Substitutions in an antibody Fv directed at a bacterial DUF488 protein

The target was a bacterial DUF488 domain-containing protein. Its site consisted mainly of arginine-rich loops, bordered by helical surface and a strand.

Target sequence: MTVRIVRLGSPRTEDEGTRIGTVRRPPRGVPKAEFASGNWYDVWYPNLAPSLETMKLGQAAASPEQWRAFEKQYKSEMSTPETSRTIELLATLSRQSNFSVGCYCEDEAHCHRSILRHLLEQAGADVHP

Starting Fv: VH: EVQLVQSGAEVKKPGESLKISCKGSGYSLDTSWIGWVRQMPGKGLEWMGIILPSNGIARYSPSFQGQVTISADKSISTAYLQWSSLKASDTAMYYCARENLDHYAFDFWGQGTLVTVSS VL: DIVMTQSPDSLAVSLGERATINCKSSQSLVNIYDGTNDLAWYQQKPGQPPKLLIYWATFRESGVPDRFSGSGSGTDFTLTISSLQAEDVAVYYCQQSVQIPDTFGQGTKVEIK

Structure prediction before any mutation:
Amino acid sequence: MTVRIVRLGSPRTEDEGTRIGTVRRPPRGVPKAEFASGNWYDVWYPNLAPSLETMKLGQAAASPEQWRAFEKQYKSEMSTPETSRTIELLATLSRQSNFSVGCYCEDEAHCHRSILRHLLEQAGADVHP
Amino acid sequence: EVQLVQSGAEVKKPGESLKISCKGSGYSLDTSWIGWVRQMPGKGLEWMGIILPSNGIARYSPSFQGQVTISADKSISTAYLQWSSLKASDTAMYYCARENLDHYAFDFWGQGTLVTVSS
Amino acid sequence: DIVMTQSPDSLAVSLGERATINCKSSQSLVNIYDGTNDLAWYQQKPGQPPKLLIYWATFRESGVPDRFSGSGSGTDFTLTISSLQAEDVAVYYCQQSVQIPDTFGQGTKVEIK
Repeated sequence: MTVRIVRLGSPRTEDEGTRIGTVRRPPRGVPKAEFASGNWYDVWYPNLAPSLETMKLGQAAASPEQWRAFEKQYKSEMSTPETSRTIELLATLSRQSNFSVGCYCEDEAHCHRSILRHLLEQAGADVHP
Repeated sequence: EVQLVQSGAEVKKPGESLKISCKGSGYSLDTSWIGWVRQMPGKGLEWMGIILPSNGIARYSPSFQGQVTISADKSISTAYLQWSSLKASDTAMYYCARENLDHYAFDFWGQGTLVTVSS
Repeated sequence: DIVMTQSPDSLAVSLGERATINCKSSQSLVNIYDGTNDLAWYQQKPGQPPKLLIYWATFRESGVPDRFSGSGSGTDFTLTISSLQAEDVAVYYCQQSVQIPDTFGQGTKVEIK
């Protein structure tokens, strides 16, 4: 049983389970009835998405230093009682069921889902490679 | 590098059909909206519509609904704008552009395709 | 459809002076999901495609000089060029993307006085 870190909109694996969209907004121009069938997500969970100001840091990051600033700010946002408890819950569930979390960005290495991967690992999640 | 490369300039007569192309590279085309924007000579920008290549969903401005067809072939990362019967009033520059999924603005633009329709 | 109205239609500004372009929408551009304004600004130089300058009304795109800034909310927005440079001569467009179909303003031509 494992949690996968996925790009929203990408094809599903057969054993992926529930896909959780950790994004601020639903996919634009897509009818709600097609979010799941279009492989966007089954559940919208914006509480694990970066804040607007944090997204600005990520969008503007051109150096490793600037990326580390984004990473630090996102980690800070994921340390509140609400976010950290959710991450701990997901980490525990990942050892007993299949599900995925994701965001829209093309490159995981430059998206908050790469940091969310590490936070889940630190919380004891079974994270698919 | 994200790039959008459009097909070359076209000179056509009224009543002829035309299909112009926009080929994307440097990103996953199938999960990004591609938009088409018209600019008539000496005029401003007009949003024509967008397409999501992964499933072929297209959304049109009411002014262009039924006047053009927007389509895509995700296997070759290409979006298309098509007329079945051109009019002289279709003479314009046509741009394709990628919509950013987070902020909805067009962050990358093709070089443009000039379409000239004259008798 | 949301109507976007820019003012002025054209503007002549001396080098190093401030240029101010206004954009007004017929409806609020506030996104219902996160409260941001889905308003973008573009620069178009002659013979070139448009280039994104500002998104979310106030956020500068990567690589855009800091003399460009966006402000405003709701229905009233402003693009400011704090110190006009020769290379800033262009037509500027605002665009809403809160509601499909997206719409552009009619454009504002900026020239050196």

None of these binders was made or assayed, and all structures and binding effects were computed. Numbering is sequential along each chain. Binder residues are marked VH or VL, and all others belong to the target. Each mutant was built from, and compared with, the best design so far, called the reference.

The first mutant had aspartate in place of VH Ser28, tryptophan in place of VH Tyr104 and serine in place of VL Phe59. Predicted binding deteriorated. The aspartate lost hydrogen bonds to Arg7 and Glu106, while the tryptophan still lay against Arg25 and Arg28. The small serine could not reproduce the phenyl ring's packing on helical Leu52 and Lys56, a plausible source of the loss.

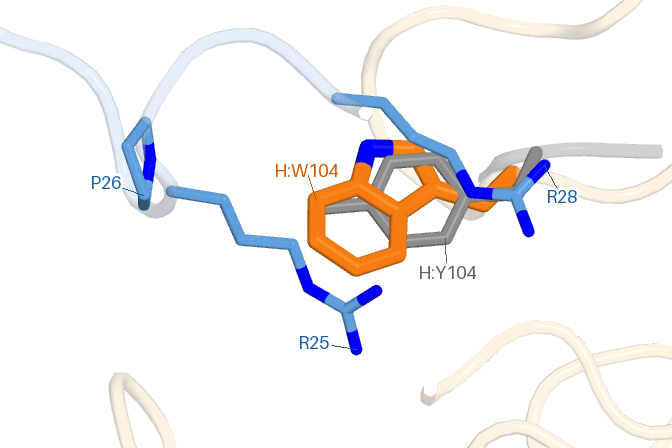
Tryptophan (new side chain, orange) in place of VH Tyr104 (old, gray), near target Arg25, Pro26 and Arg28 (blue). The close-ups each come from a single predicted structure, whose polar contacts are dashed; some don't hold up in repeat predictions, and the text doesn't count them.

Next came lysine in place of VH Tyr27, isoleucine in place of VH Leu52, serine in place of VH Arg59 and aspartate in place of VL Ser97; relative to the reference, modelled binding worsened. Contacts with Trp40 and Arg28 survived, but the arginine's hydrogen bond to the Gly29 backbone disappeared. VH Asp30 also approached Glu106, possibly adding repulsion.

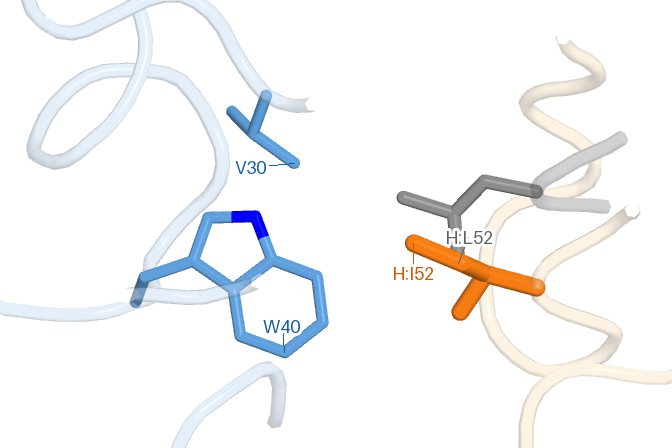
Isoleucine in place of VH Leu52, near Val30 and Trp40.

The binder bearing isoleucine in place of VH Thr31, glutamate in place of VH Tyr104 and lysine in place of VL Tyr33 was predicted to engage far less tightly. Isoleucine lacked a hydroxyl to bond with Arg7, and lysine gave up packing on Trp44. The glutamate's new salt bridges to Arg25 and Arg28 apparently could not compensate.

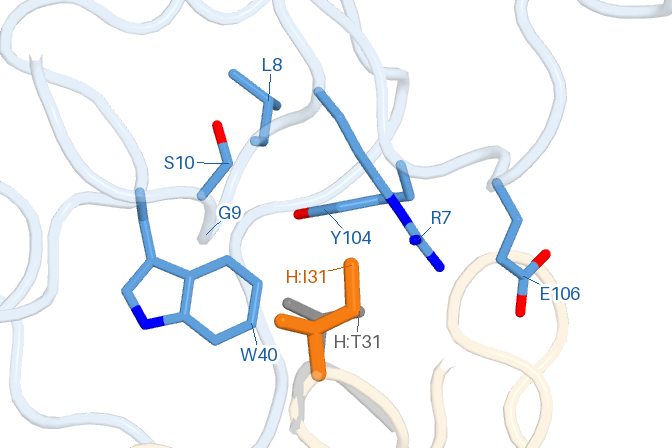
Isoleucine in place of VH Thr31, near Arg7, Gly9 and Trp40.

Given tryptophan in place of VH Tyr27, glutamate in place of VH Ile57, phenylalanine in place of VH Leu101 and asparagine in place of VH Asp102, computed binding stayed about level. Asparagine preserved the Met55 contact. Phenylalanine lost contact with target Tyr104 and glutamate sat near like-charged Glu34, without evident net cost. The starting Fv remained the reference.

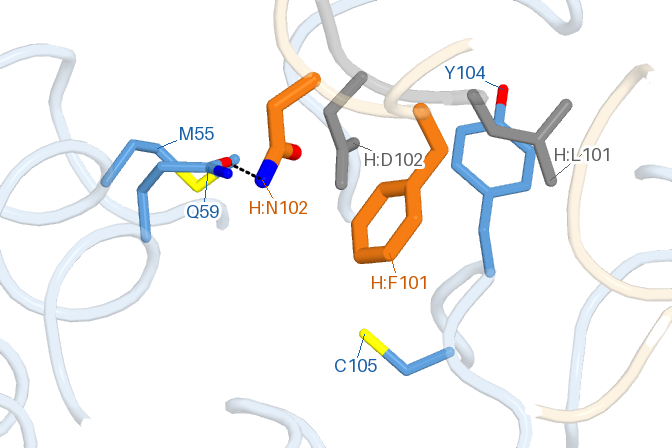
Asparagine in place of VH Asp102 and phenylalanine in place of VH Leu101, near target Met55 and Tyr104.

Tryptophan in place of VH Tyr104, isoleucine in place of VL Tyr33, alanine in place of VL Thr36 and valine in place of VL Ser97 were together predicted to benefit binding. Tryptophan retained packing on Arg25 and Arg28, and isoleucine added Arg25 to the Pro26 and Trp44 contacts. Alanine stayed on Leu52 but surrendered a hydrogen bond to Arg25, while valine kept the backbone bond to Arg28. Better packing around the arginines may have helped, although no substitution was isolated. This mutant became the reference.

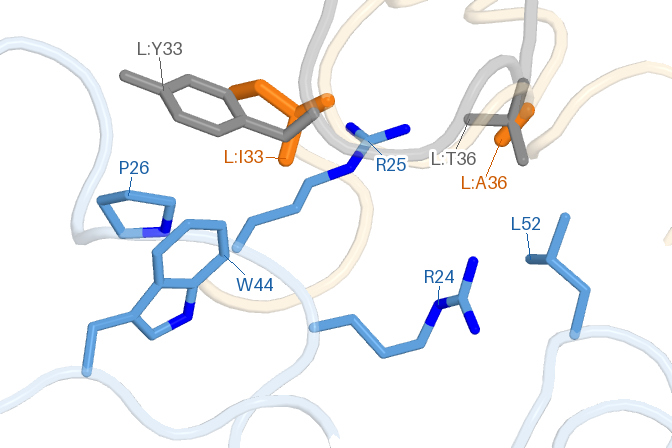
Isoleucine in place of VL Tyr33 and alanine in place of VL Thr36, near Arg25, Trp44 and Leu52.

With proline in place of VH Tyr27, serine in place of VH Leu101, tyrosine in place of VL Trp56 and tryptophan in place of VL Val97, predicted affinity roughly matched the reference, which was retained. New hydrogen bonds, including the tyrosine's to Arg24, may have offset reduced packing on Trp40 and target Tyr104 and the lost backbone bond to Arg28.

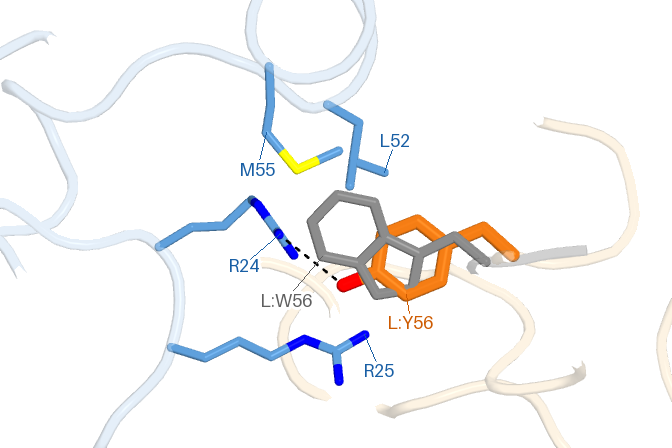
Tyrosine in place of VL Trp56, near Arg24, Leu52 and Met55.

For leucine in place of VH Asp102, valine in place of VL Ile33, asparagine in place of VL Asp38 and tyrosine in place of VL Phe59, predicted binding deteriorated sharply. Asparagine reduced a salt bridge with Arg25 to a hydrogen bond, valine no longer reached Arg25 or Pro26, and tyrosine left the helix. The whole binder also shifted, obscuring individual contributions.

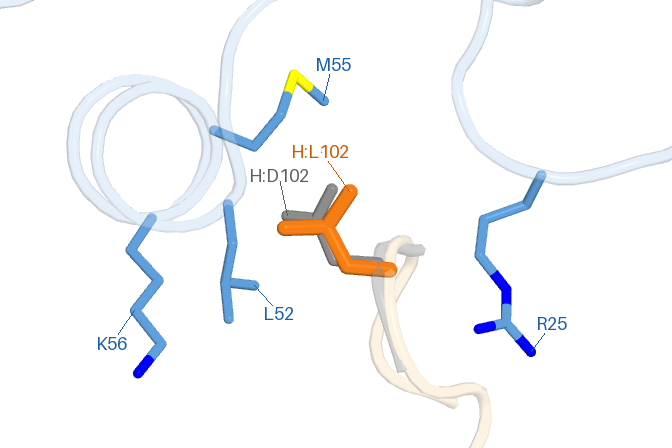
Leucine in place of VH Asp102, near Arg25, Leu52 and Met55, with the reference superposed on the new pose.

The next mutant carried aspartate in place of VH Ser28, proline in place of VH Asp30 and alanine in place of VL Glu61; modelled binding was essentially unchanged, and the reference stood. The new aspartate traded hydrogen bonds to Arg7 and Glu106 for an Arg7 salt bridge, seemingly an even exchange. Neither other position made lasting contact.

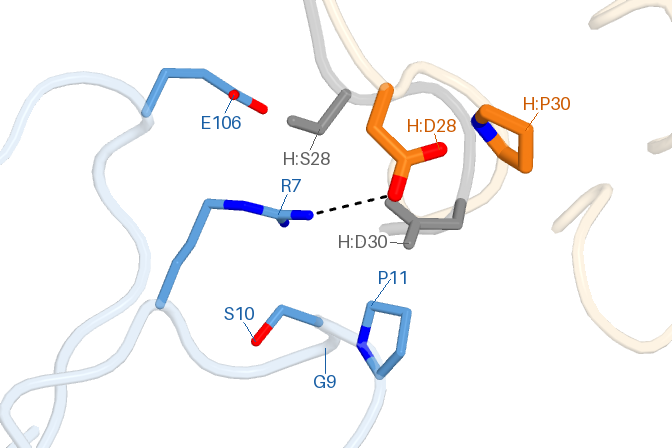
Aspartate in place of VH Ser28 and proline in place of VH Asp30, near Arg7 and Glu106.

The binder bearing valine in place of both VH Tyr27 and VH Asp30, phenylalanine in place of VH Trp104 and tyrosine in place of VL Phe59 was expected to engage less tightly. Phenylalanine still met Arg25 and Arg28, but tyrosine lost Leu52. Both VH Ser28 and VH Thr31 stopped hydrogen bonding to Arg7, suggesting a loosened CDR-H1.

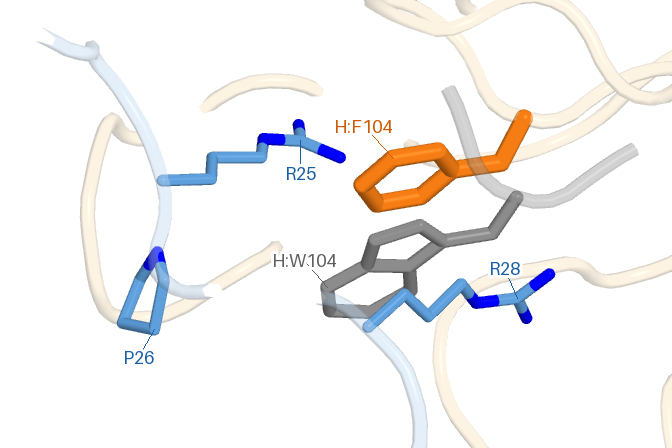
Phenylalanine in place of VH Trp104, near Arg25, Pro26 and Arg28.

Given valine in place of VH Thr31, asparagine in place of VH Leu52, arginine in place of VL Asn31 and valine in place of VL Ile100, computed binding dropped steeply. The complex could not be modelled reliably, so the new contacts were unknown. Possible causes included removing the hydroxyl that bonded Arg7, placing a polar group against Trp40 and adding positive charge beside Arg25.

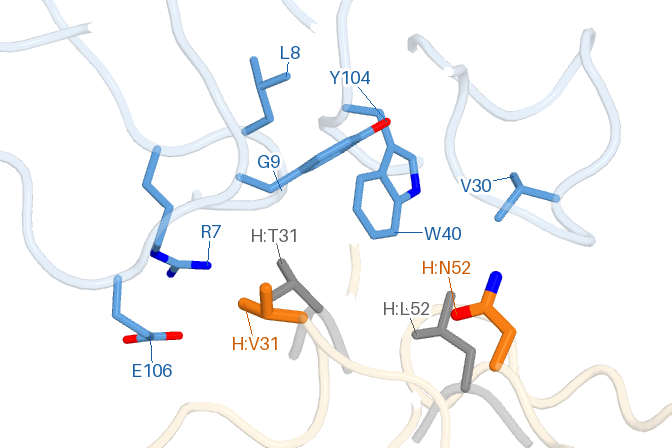
Valine in place of VH Thr31 and asparagine in place of VH Leu52, superposed on the reference pose near Arg7 and Trp40.

Phenylalanine in place of both VH Glu99 and VH His103, tyrosine in place of VH Leu101 and glutamine in place of VL Glu61 were predicted to be jointly neutral, and were not kept. The tyrosine spread onto Pro27 and Arg28, and VH Phe103 reached Gln59. This packing perhaps balanced the loss of an Arg28 salt bridge and of the VH Ser28 hydrogen bonds.

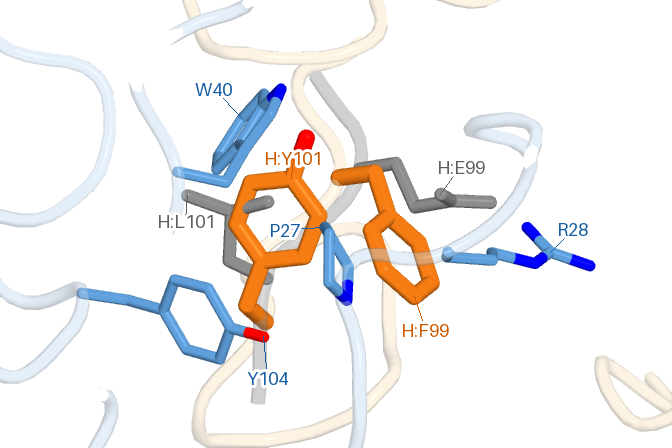
Tyrosine in place of VH Leu101 and phenylalanine in place of VH Glu99, near Pro27, Arg28 and Trp40.

With phenylalanine in place of VH Leu52, threonine in place of VH Arg59 and glutamate in place of VL Val98, predicted affinity decreased greatly. Phenylalanine still rested on Trp40 and the other positions had only grazed the target, so local contacts explained little. Elsewhere, CDR-L1 lost packing on Arg25 and Pro26 and a backbone bond to Arg24.

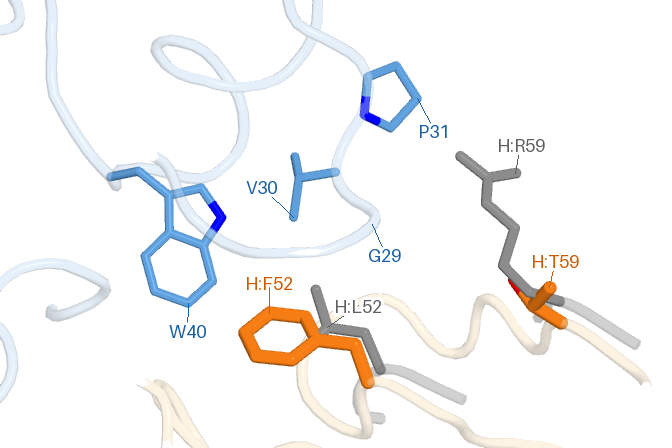
Phenylalanine in place of VH Leu52 and threonine in place of VH Arg59, near Gly29 and Trp40.

For glutamate in place of VH Ser28, methionine in place of VH Ile57, leucine in place of VL Gly35 and lysine in place of VL Tyr55, modelled binding held steady, leaving the reference unchanged. Glutamate leaned on Arg7 without the serine's hydrogen bonds. Methionine packing on Pro31 and a salt bridge between VH Arg98 and Glu106 may have compensated.

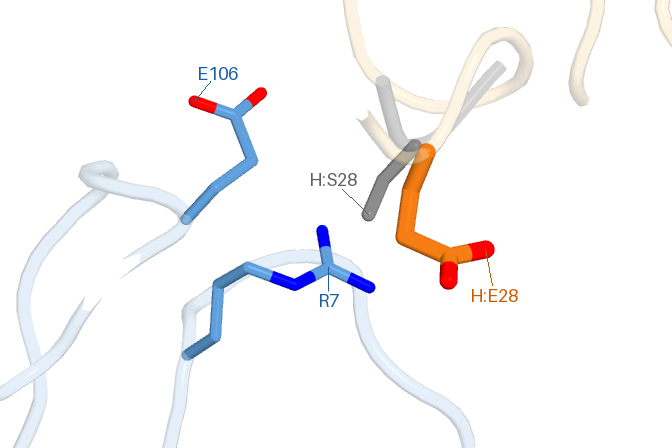
Glutamate in place of VH Ser28, near Arg7 and Glu106.

Another mutant combined asparagine in place of VH Leu101, tyrosine in place of VL Ile33 and aspartate in place of VL Thr58; predicted binding improved. Asparagine kept target Tyr104 but lost Trp40, and the restored tyrosine met the same partners as isoleucine. Aspartate turned a glancing contact with Lys56 into a salt bridge, while VL Trp56 and VL Phe59 gained packing on Gln59, suggesting a better fit along the helix. All three substitutions were carried forward.

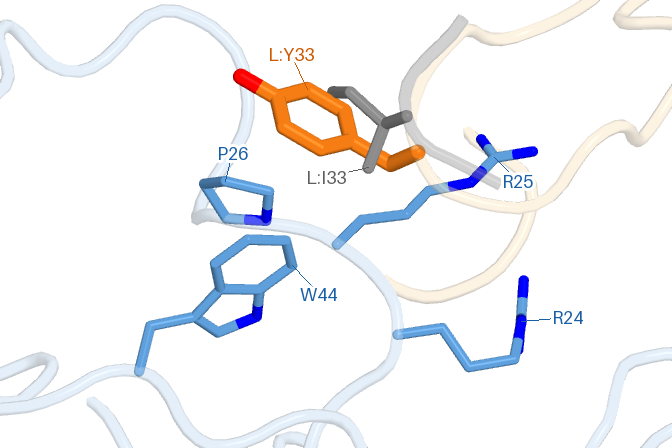
Tyrosine in place of VL Ile33, near Arg25, Pro26 and Trp44.

The binder bearing aspartate in place of VH Ser28, proline in place of VH Asp30, tyrosine in place of VH Ser32 and glutamate in place of VH Asp102 was predicted to engage more tightly, and became the reference. VH Asp28 paired with Arg7 while keeping a backbone bond to Glu106. Tyrosine packed against and hydrogen bonded to Glu106, which VH Ser32 had not reached, and the longer glutamate exchanged Met55 packing for an Arg24 salt bridge. Because the first two substitutions had appeared in a neutral mutant, the latter two plausibly contributed.

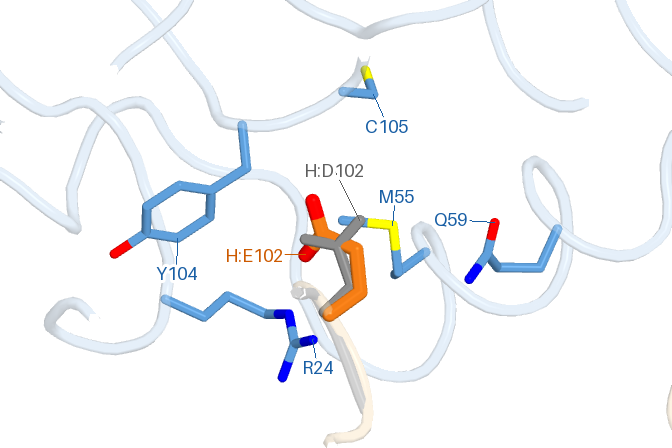
Glutamate in place of VH Asp102, near Arg24, Met55 and Gln59.

Given threonine in place of VH Leu52, tyrosine in place of VH Trp104, serine in place of VL Ala36 and valine in place of VL Ile100, computed binding dropped markedly. Every substituted position kept its partners, and serine added a hydrogen bond to Arg25. Elsewhere, hydrogen bonds from VH Trp33 to Arg28 and from VH Asn55 to Glu34 disappeared. Smaller side chains may have loosened the fit, but the contacts only partly explained so large a loss.

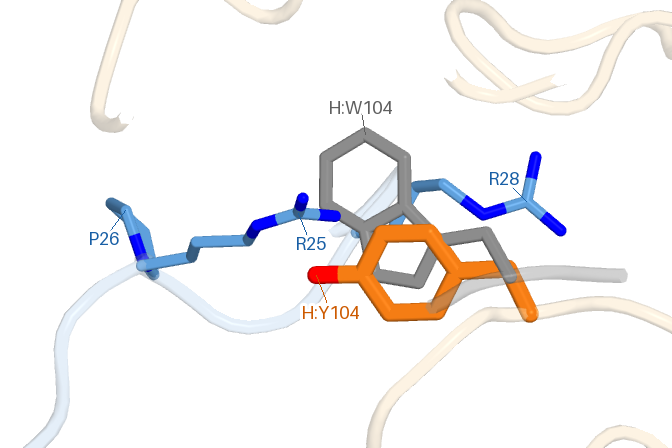
Tyrosine in place of VH Trp104, near Arg25, Pro26 and Arg28.

The best design, from the fifteenth mutant, had a confidently modelled interface and was predicted to bind far better than the start. It had acquired VH Asp28, VH Pro30, VH Tyr32, VH Asn101, VH Glu102, VH Trp104, VL Ala36, VL Asp58 and VL Val97.

Final Fv: VH: EVQLVQSGAEVKKPGESLKISCKGSGYDLPTYWIGWVRQMPGKGLEWMGIILPSNGIARYSPSFQGQVTISADKSISTAYLQWSSLKASDTAMYYCARENNEHWAFDFWGQGTLVTVSS VL: DIVMTQSPDSLAVSLGERATINCKSSQSLVNIYDGANDLAWYQQKPGQPPKLLIYWADFRESGVPDRFSGSGSGTDFTLTISSLQAEDVAVYYCQQVVQIPDTFGQGTKVEIK

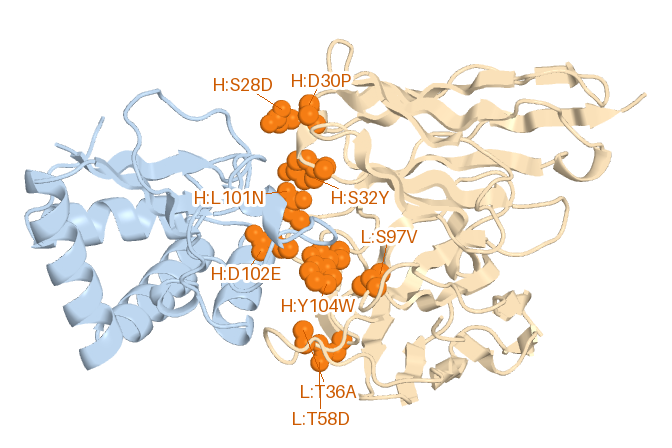
The final complex, with the target pale blue, the binder pale orange and side chains differing from the start as orange spheres.

Overall, the predictions favored carboxylates facing the target's basic residues: VH Asp28 at Arg7, VH Glu102 and VL Asp34 at Arg24, VL Asp34 and VL Asp38 at Arg25, VH Glu99 and VL Asp102 at Arg28, and VL Asp58 at Lys56. They also favored bulky packing, from VH Trp104 and VH Trp33 on the arginine-rich loop, tyrosine or isoleucine at VL position 33 on Pro26 and Trp44, and VL Trp56 and VL Phe59 along the helix. The hydroxyls of VH Thr31 and VH Tyr32 suited Arg7 and Glu106, respectively, and VH Leu52 suited Trp40.

Every mutant that replaced VH Thr31, VH Leu52, VH Arg59, VL Phe59 or VL Ile100 fared worse, as did those making CDR-L1 more positive. Although substitutions were always combined and none could be blamed alone, the predictions favored avoiding those changes.